Minibinder mutations against a Bacteroidota carrier domain

The target was a carrier domain-containing protein from Bacteroidota, possibly just one domain of it, and the binder was a helical miniprotein of 92 residues.

Target sequence: MKNQIIEQIRENLLEIIPELEGKIISNDEKLSDIGANSIDRAELIALTLEQLEKEIPRIELAGAQTINELAELIAEK

Starting binder: SVSEKKIDKLVKYLFEIAKNGKDEKKREEAVKKFQKVLSEISDEKLKDDLSLLMAILVNDKKIFEEGITKESIRKYVIKAIEKAEREKEENQ

A model of the two together, with the target as the first chain:
Amino acid sequence: MKNQIIEQIRENLLEIIPELEGKIISNDEKLSDIGANSIDRAELIALTLEQLEKEIPRIELAGAQTINELAELIAEK
Amino acid sequence: SVSEKKIDKLVKYLFEIAKNGKDEKKREEAVKKFQKVLSEISDEKLKDDLSLLMAILVNDKKIFEEGITKESIRKYVIKAIEKAEREKEENQ
């Protein structure tokens, strides 16, 4: 389940920030270091929750700074 | 570190954003006030995390009807501050 969530987050990052196409992105890299600003991060959360059909309040995911952290929070809830 | 007065302002303006999710003019006024308080914070990573809280509240038009409170917003703000302080300790 966490691996599926990670894959969805990675796909959504490419949708939101097309410039990442072809780049190597670590799951432990900070999203801000990858180039995701606060608007991108908010959009990533919203899109990912919609696609996974999860009813987690978006604000509860605000603490996630990496792909792994975001996937862990979604999986725990 | 962030003073209690600054925390109170951050929480107040984030709550105004949530409360006015359907009133674009009032919401934009609250966003501007929030951003002014952010400009007084020097920790850029903390400002980014607080900006994320703002962006989430701007985009979630139903969160006030779903029961968000000033108290819950304060918890998120404090969590962001505590995380920034832990990261500074880890860089020591």

The site spanned two helical stretches of the target, one bearing S38, I39, R41, A42 and I45, the other R58, I59, E60 and A62, with loop residues such as K30, G63 and Q65 nearby. The binder faced it with its third, fourth and fifth helices. All structures here were computed, and every verdict on binding is a prediction from the modelled interface, not a measurement.

Mutant 1. E87→A removed a glutamate on the binder's fifth helix that formed a salt bridge with target K30. The mutation was predicted to be very harmful, and the starting design remained the running best. No reliable binding mode emerged. Alanine cannot pair with lysine, so the bridge may have helped to position the binder.

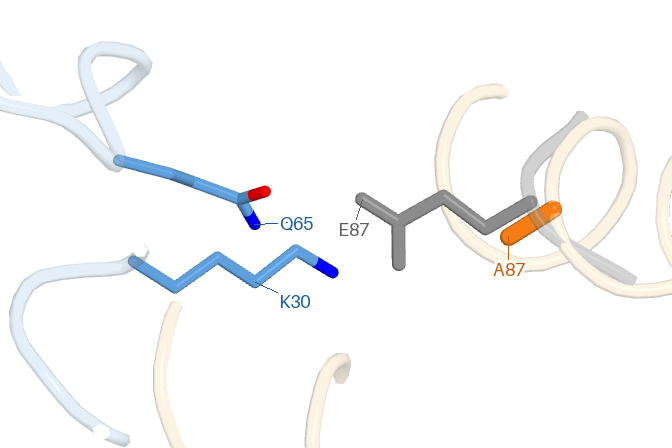
E87→A overlaid on the earlier pose near K30 and Q65, with the old side chain gray, the new one orange and target residues blue. Dashes in these pictures mark polar contacts in a single prediction; the description keeps to bonds found in a majority of the models.

Mutant 2. K83→R changed a fifth-helix lysine that hydrogen-bonded to the backbone of target G63, lay against Q65 and paired with E69. This mutant was a far better predicted binder and became the running best. Arginine rested against G63 and Q65, without the hydrogen bond or salt bridge. Its broad, flat guanidinium group may have suited this loop, though the contacts hardly explain so large a gain.

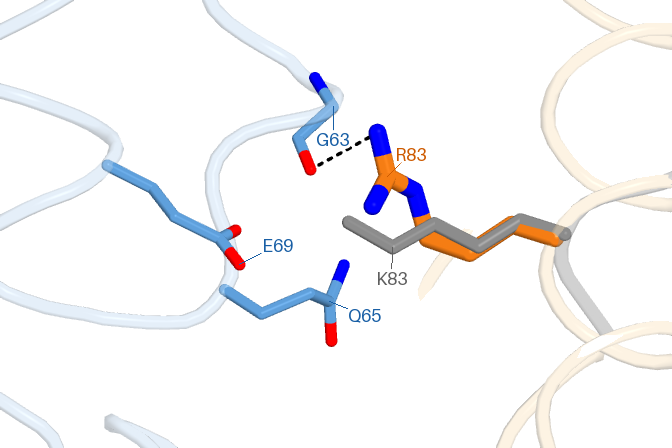
K83→R with target G63, Q65 and E69.

Mutant 3. Y76→Q replaced a fifth-helix tyrosine that leaned on target I59. The mutant underperformed the running best in silico and was dropped. Glutamine still reached I59, but a flexible, polar side chain probably covered it less well than an aromatic ring.

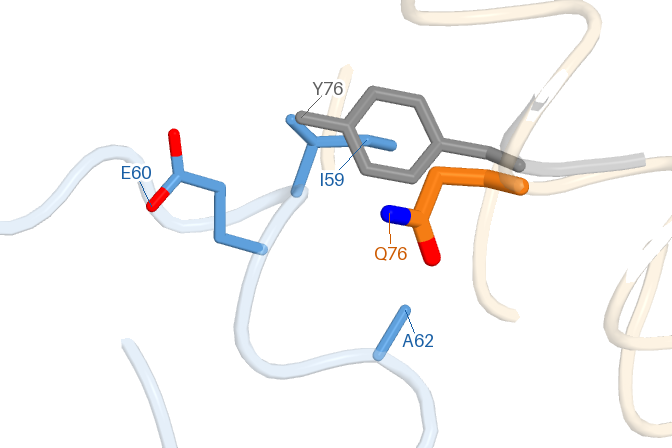
Y76→Q with target I59, E60 and A62.

Mutant 4. L53→F enlarged a third-helix leucine that also touched target I59. It gave a much poorer predicted binder, which was not kept. The complex could not be modelled with confidence, perhaps because the rigid ring did not fit the space leucine had occupied.

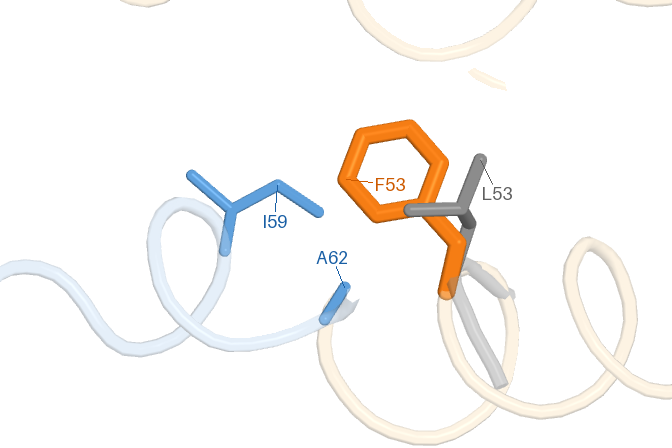
L53→F overlaid on the earlier pose, with target I59 and A62.

Mutant 5. Y76→M exchanged the tyrosine against target I59 for a flexible, nonpolar side chain. The mutation was predicted to be strongly harmful and was discarded. The binder's placement became uncertain. Together with the glutamine result, this suggested that the position needed tyrosine's shape, and that hydrophobicity alone was insufficient.

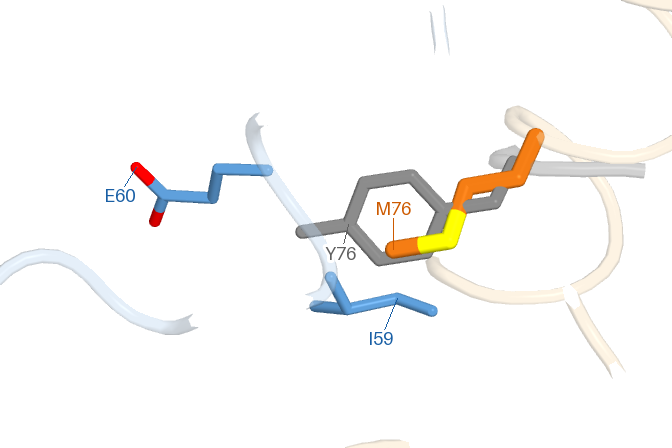
Y76→M with target I59 and E60.

Mutant 6. S51→E put a charge on the third helix, where serine only grazed target S38. The change was predicted to be harmless but no help, so the running best stood. Glutamate made equally little contact with S38, presumably gaining no useful partner at this edge.

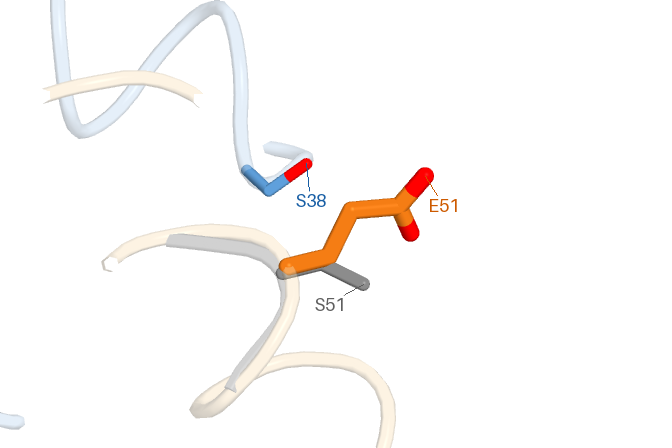
S51→E with target S38.

Mutant 7. L52→I altered a third-helix leucine nestled against target R41, A42 and A62. In silico, the mutant fell far short of the running best and was set aside. It had no dependable pose. Isoleucine matches leucine in size but branches closer to the backbone, which may have spoiled a close fit between the two target helices.

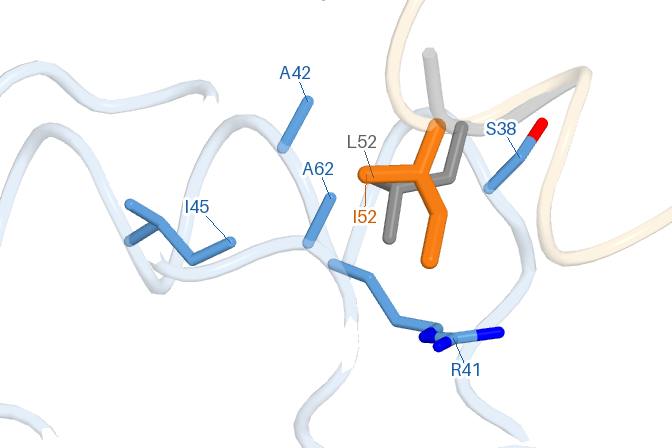
L52→I overlaid on the earlier pose, with target S38, R41, A42, I45 and A62.

Mutant 8. L53→E made an acid of the leucine beside target I59. The result was a far poorer predicted binder, and leucine stayed. No convincing complex was obtained. A carboxylate is costly to bury against a nonpolar side chain; since phenylalanine had also fared badly, both shape and polarity seemed to matter here.

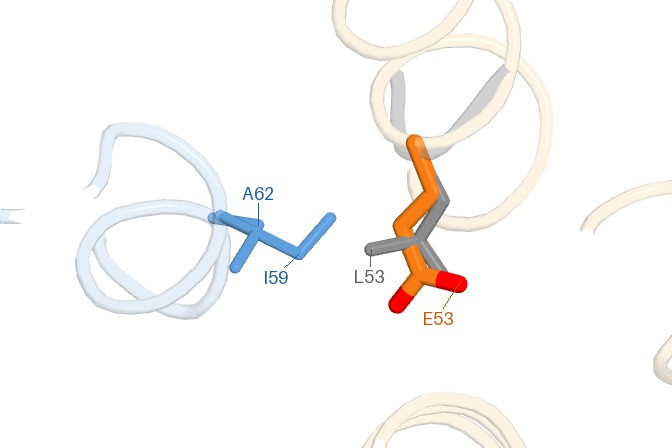
L53→E overlaid on the earlier pose, with target I59 and A62.

Mutant 9. K45→T removed a third-helix positive charge that sat close to the like charge of target K30. The mutant performed about as well in silico as the running best and was not adopted. Threonine only brushed K30. Any repulsion had probably been weak, as exposed lysines can bend away from each other.

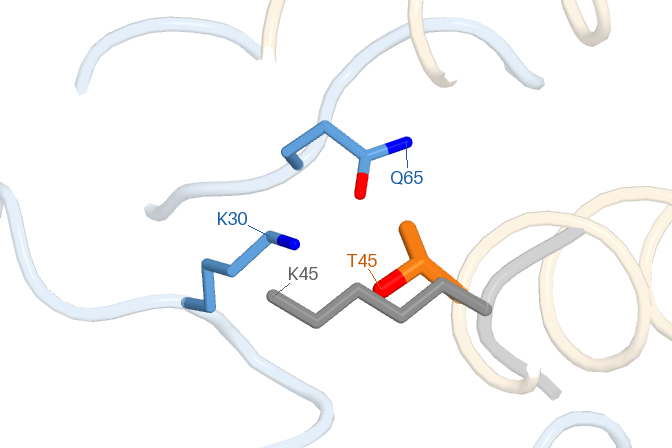
K45→T with target K30 and Q65.

Mutant 10. L52→W placed a bulky indole where leucine met target R41, A42 and A62. This was predicted to be very harmful and was not carried forward. The binder adopted another pose, with tryptophan against A42, R58 and I59. The original spot apparently accommodated neither extra bulk nor isoleucine's branching.

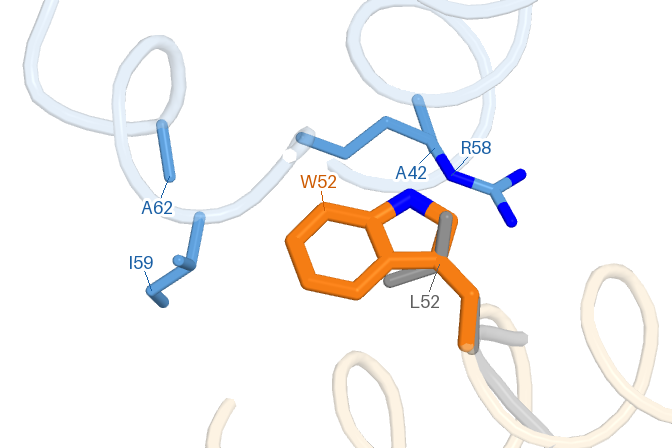
L52→W with target A42, R58, I59 and A62, the old binder overlaid on the new pose.

Mutant 11. I63→A trimmed a fourth-helix isoleucine that touched target I59. The mutation was predicted to be harmless, and the running best was unchanged. Alanine made no lasting contact with the target, while binder D60 came to rest against target R58. Either that compensated, or the isoleucine had contributed little.

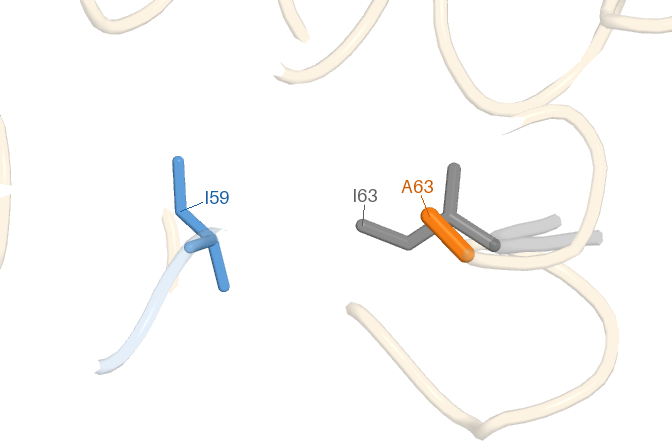
I63→A with target I59.

Mutant 12. D49→G removed a third-helix aspartate that formed a salt bridge with target R41. Predicted binding was essentially unchanged, and the aspartate was retained. The pose differed, and glycine made only glancing contact with R58. The bridge thus seemed dispensable, although the rearrangement may have masked its value.

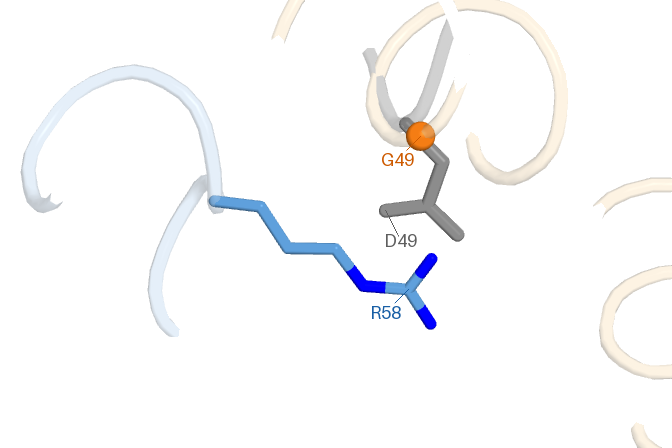
D49→G with target R58, the old binder overlaid on the new pose.

Mutant 13. I56→L moved the branch point of a third-helix side chain lying against target A42, R58, I59 and A62. The mutant outperformed the running best in silico and replaced it. Leucine kept those neighbours and also reached I45. Elsewhere, binder D48 settled against target S38 and hydrogen-bonded to it, including its backbone, while binder I63 left I59. Leucine probably filled the space between the target helices better and seated the binder more snugly.

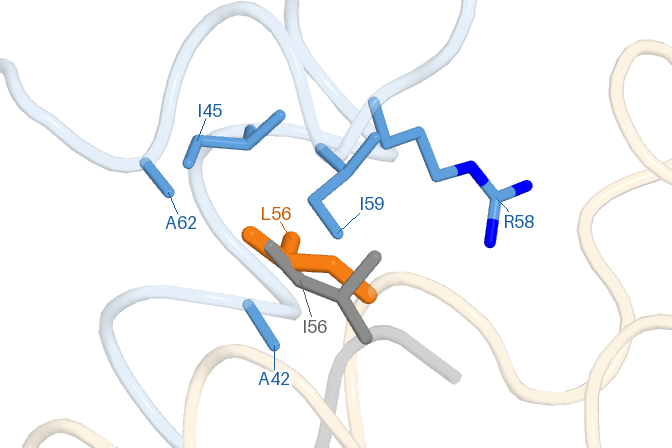
I56→L with target A42, I45, R58, I59 and A62.

Mutant 14. L53→F was tried again at the contact with target I59, now alongside L56. It was a much poorer predicted binder than the running best and was dropped. The binder docked differently, with phenylalanine on I39 and A42. The ring again appeared incompatible with the original fit around I59.

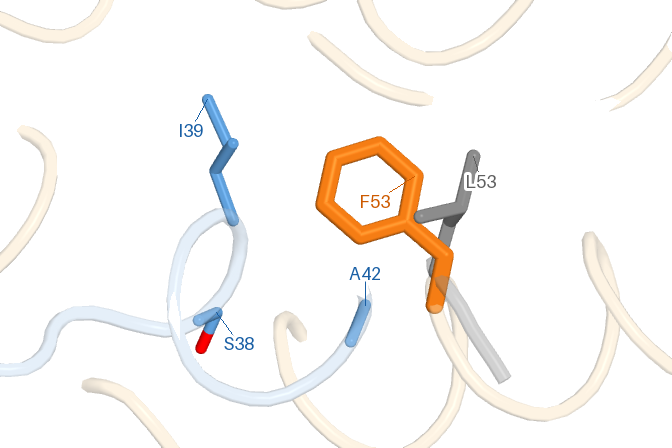
L53→F with target S38, I39 and A42, the old binder overlaid on the new pose.

Mutant 15. D49→Y substituted an aromatic residue for the aspartate paired with target R41. The mutant underperformed in silico, leaving the running best in place. In an altered pose, tyrosine lay against A46 and R58 and hydrogen-bonded to R58. Because glycine had been tolerated, albeit in an earlier design, added bulk seemed a likelier cause than the lost charge.

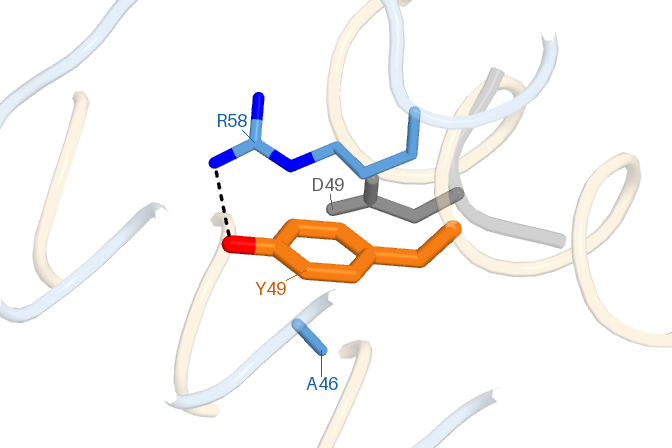
D49→Y with target A46 and R58, the old binder overlaid on the new pose.

Mutant 16. A55→F enlarged a third-helix alanine that scarcely reached target A42. The mutation was predicted to be helpful, and this mutant became the running best. The ring spread over S38, I39 and A42, while binder K62 lost its salt bridge with target E55. Covering surface that alanine had left open probably outweighed that loss.

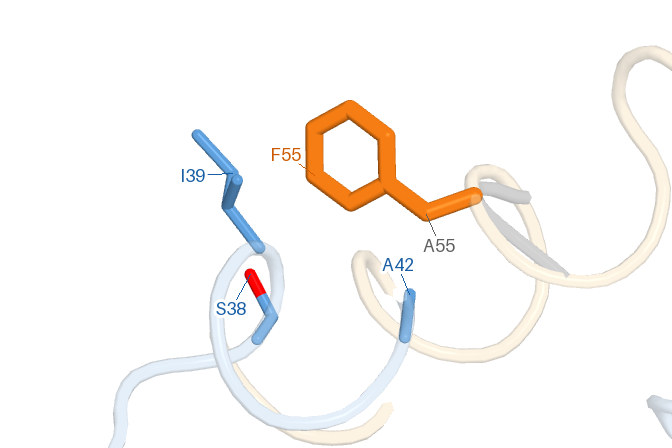
A55→F with target S38, I39 and A42.

Mutant 17. Y76→Q was repeated in the design carrying F55, where the tyrosine touched target I59 and E60. It gave a poorer predicted binder and was not kept. Glutamine held only I59. Binder R83 gained contact with target G63, but binder D48 lost its hydrogen bonds and packing with target S38. The tyrosine may therefore have steadied the wider interface as well as covering I59.

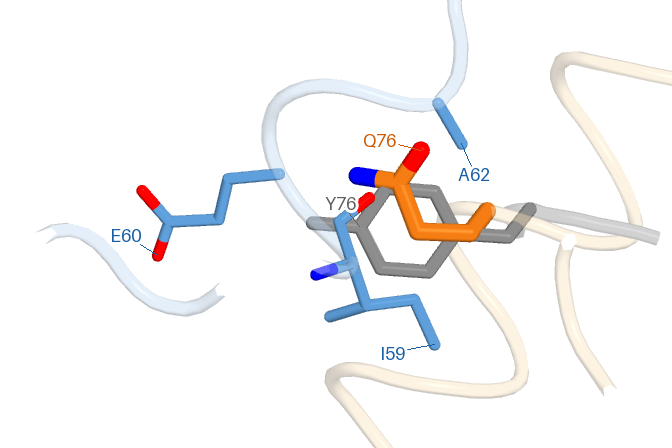
Y76→Q with target I59, E60 and A62.

The best design overall was mutant 16, which combined K83→R, I56→L and A55→F. It was a far better predicted binder than the starting design, and its interface was modelled with confidence.

Final binder: SVSEKKIDKLVKYLFEIAKNGKDEKKREEAVKKFQKVLSEISDEKLKDDLSLLMFLLVNDKKIFEEGITKESIRKYVIKAIERAEREKEENQ

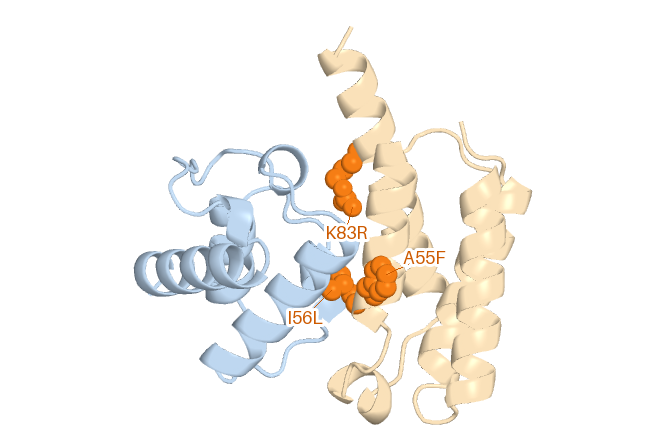
The final complex, with the target pale blue, the binder pale orange and side chains that differ from the start as orange spheres.

The predictions favored a closely fitted nonpolar core over target A42, I59 and A62. On the binder, this meant leucine at 52 against R41 and A42, leucine at 53 against I59, and leucine at 56 reaching I45. Aromatic residues suited position 55, over target S38, I39 and A42, and position 76, where tyrosine covered I59 and E60. Around this core, the predictions favored arginine at 83 beside target Q65 and glutamate at 87 opposite target K30. Binder D48 also hydrogen-bonded to target S38, but was never mutated.

Binder positions 45, 51 and 63 tolerated the substitutions tried, without gain, and position 49 tolerated glycine. The predictions argued against large rings at 49, 52 and 53, isoleucine at 52, an acid at 53, glutamine or methionine at 76, and removing the acid at 87. Added bulk was favored where a small residue had left target surface uncovered, as at 55, and disfavored where a leucine already fitted.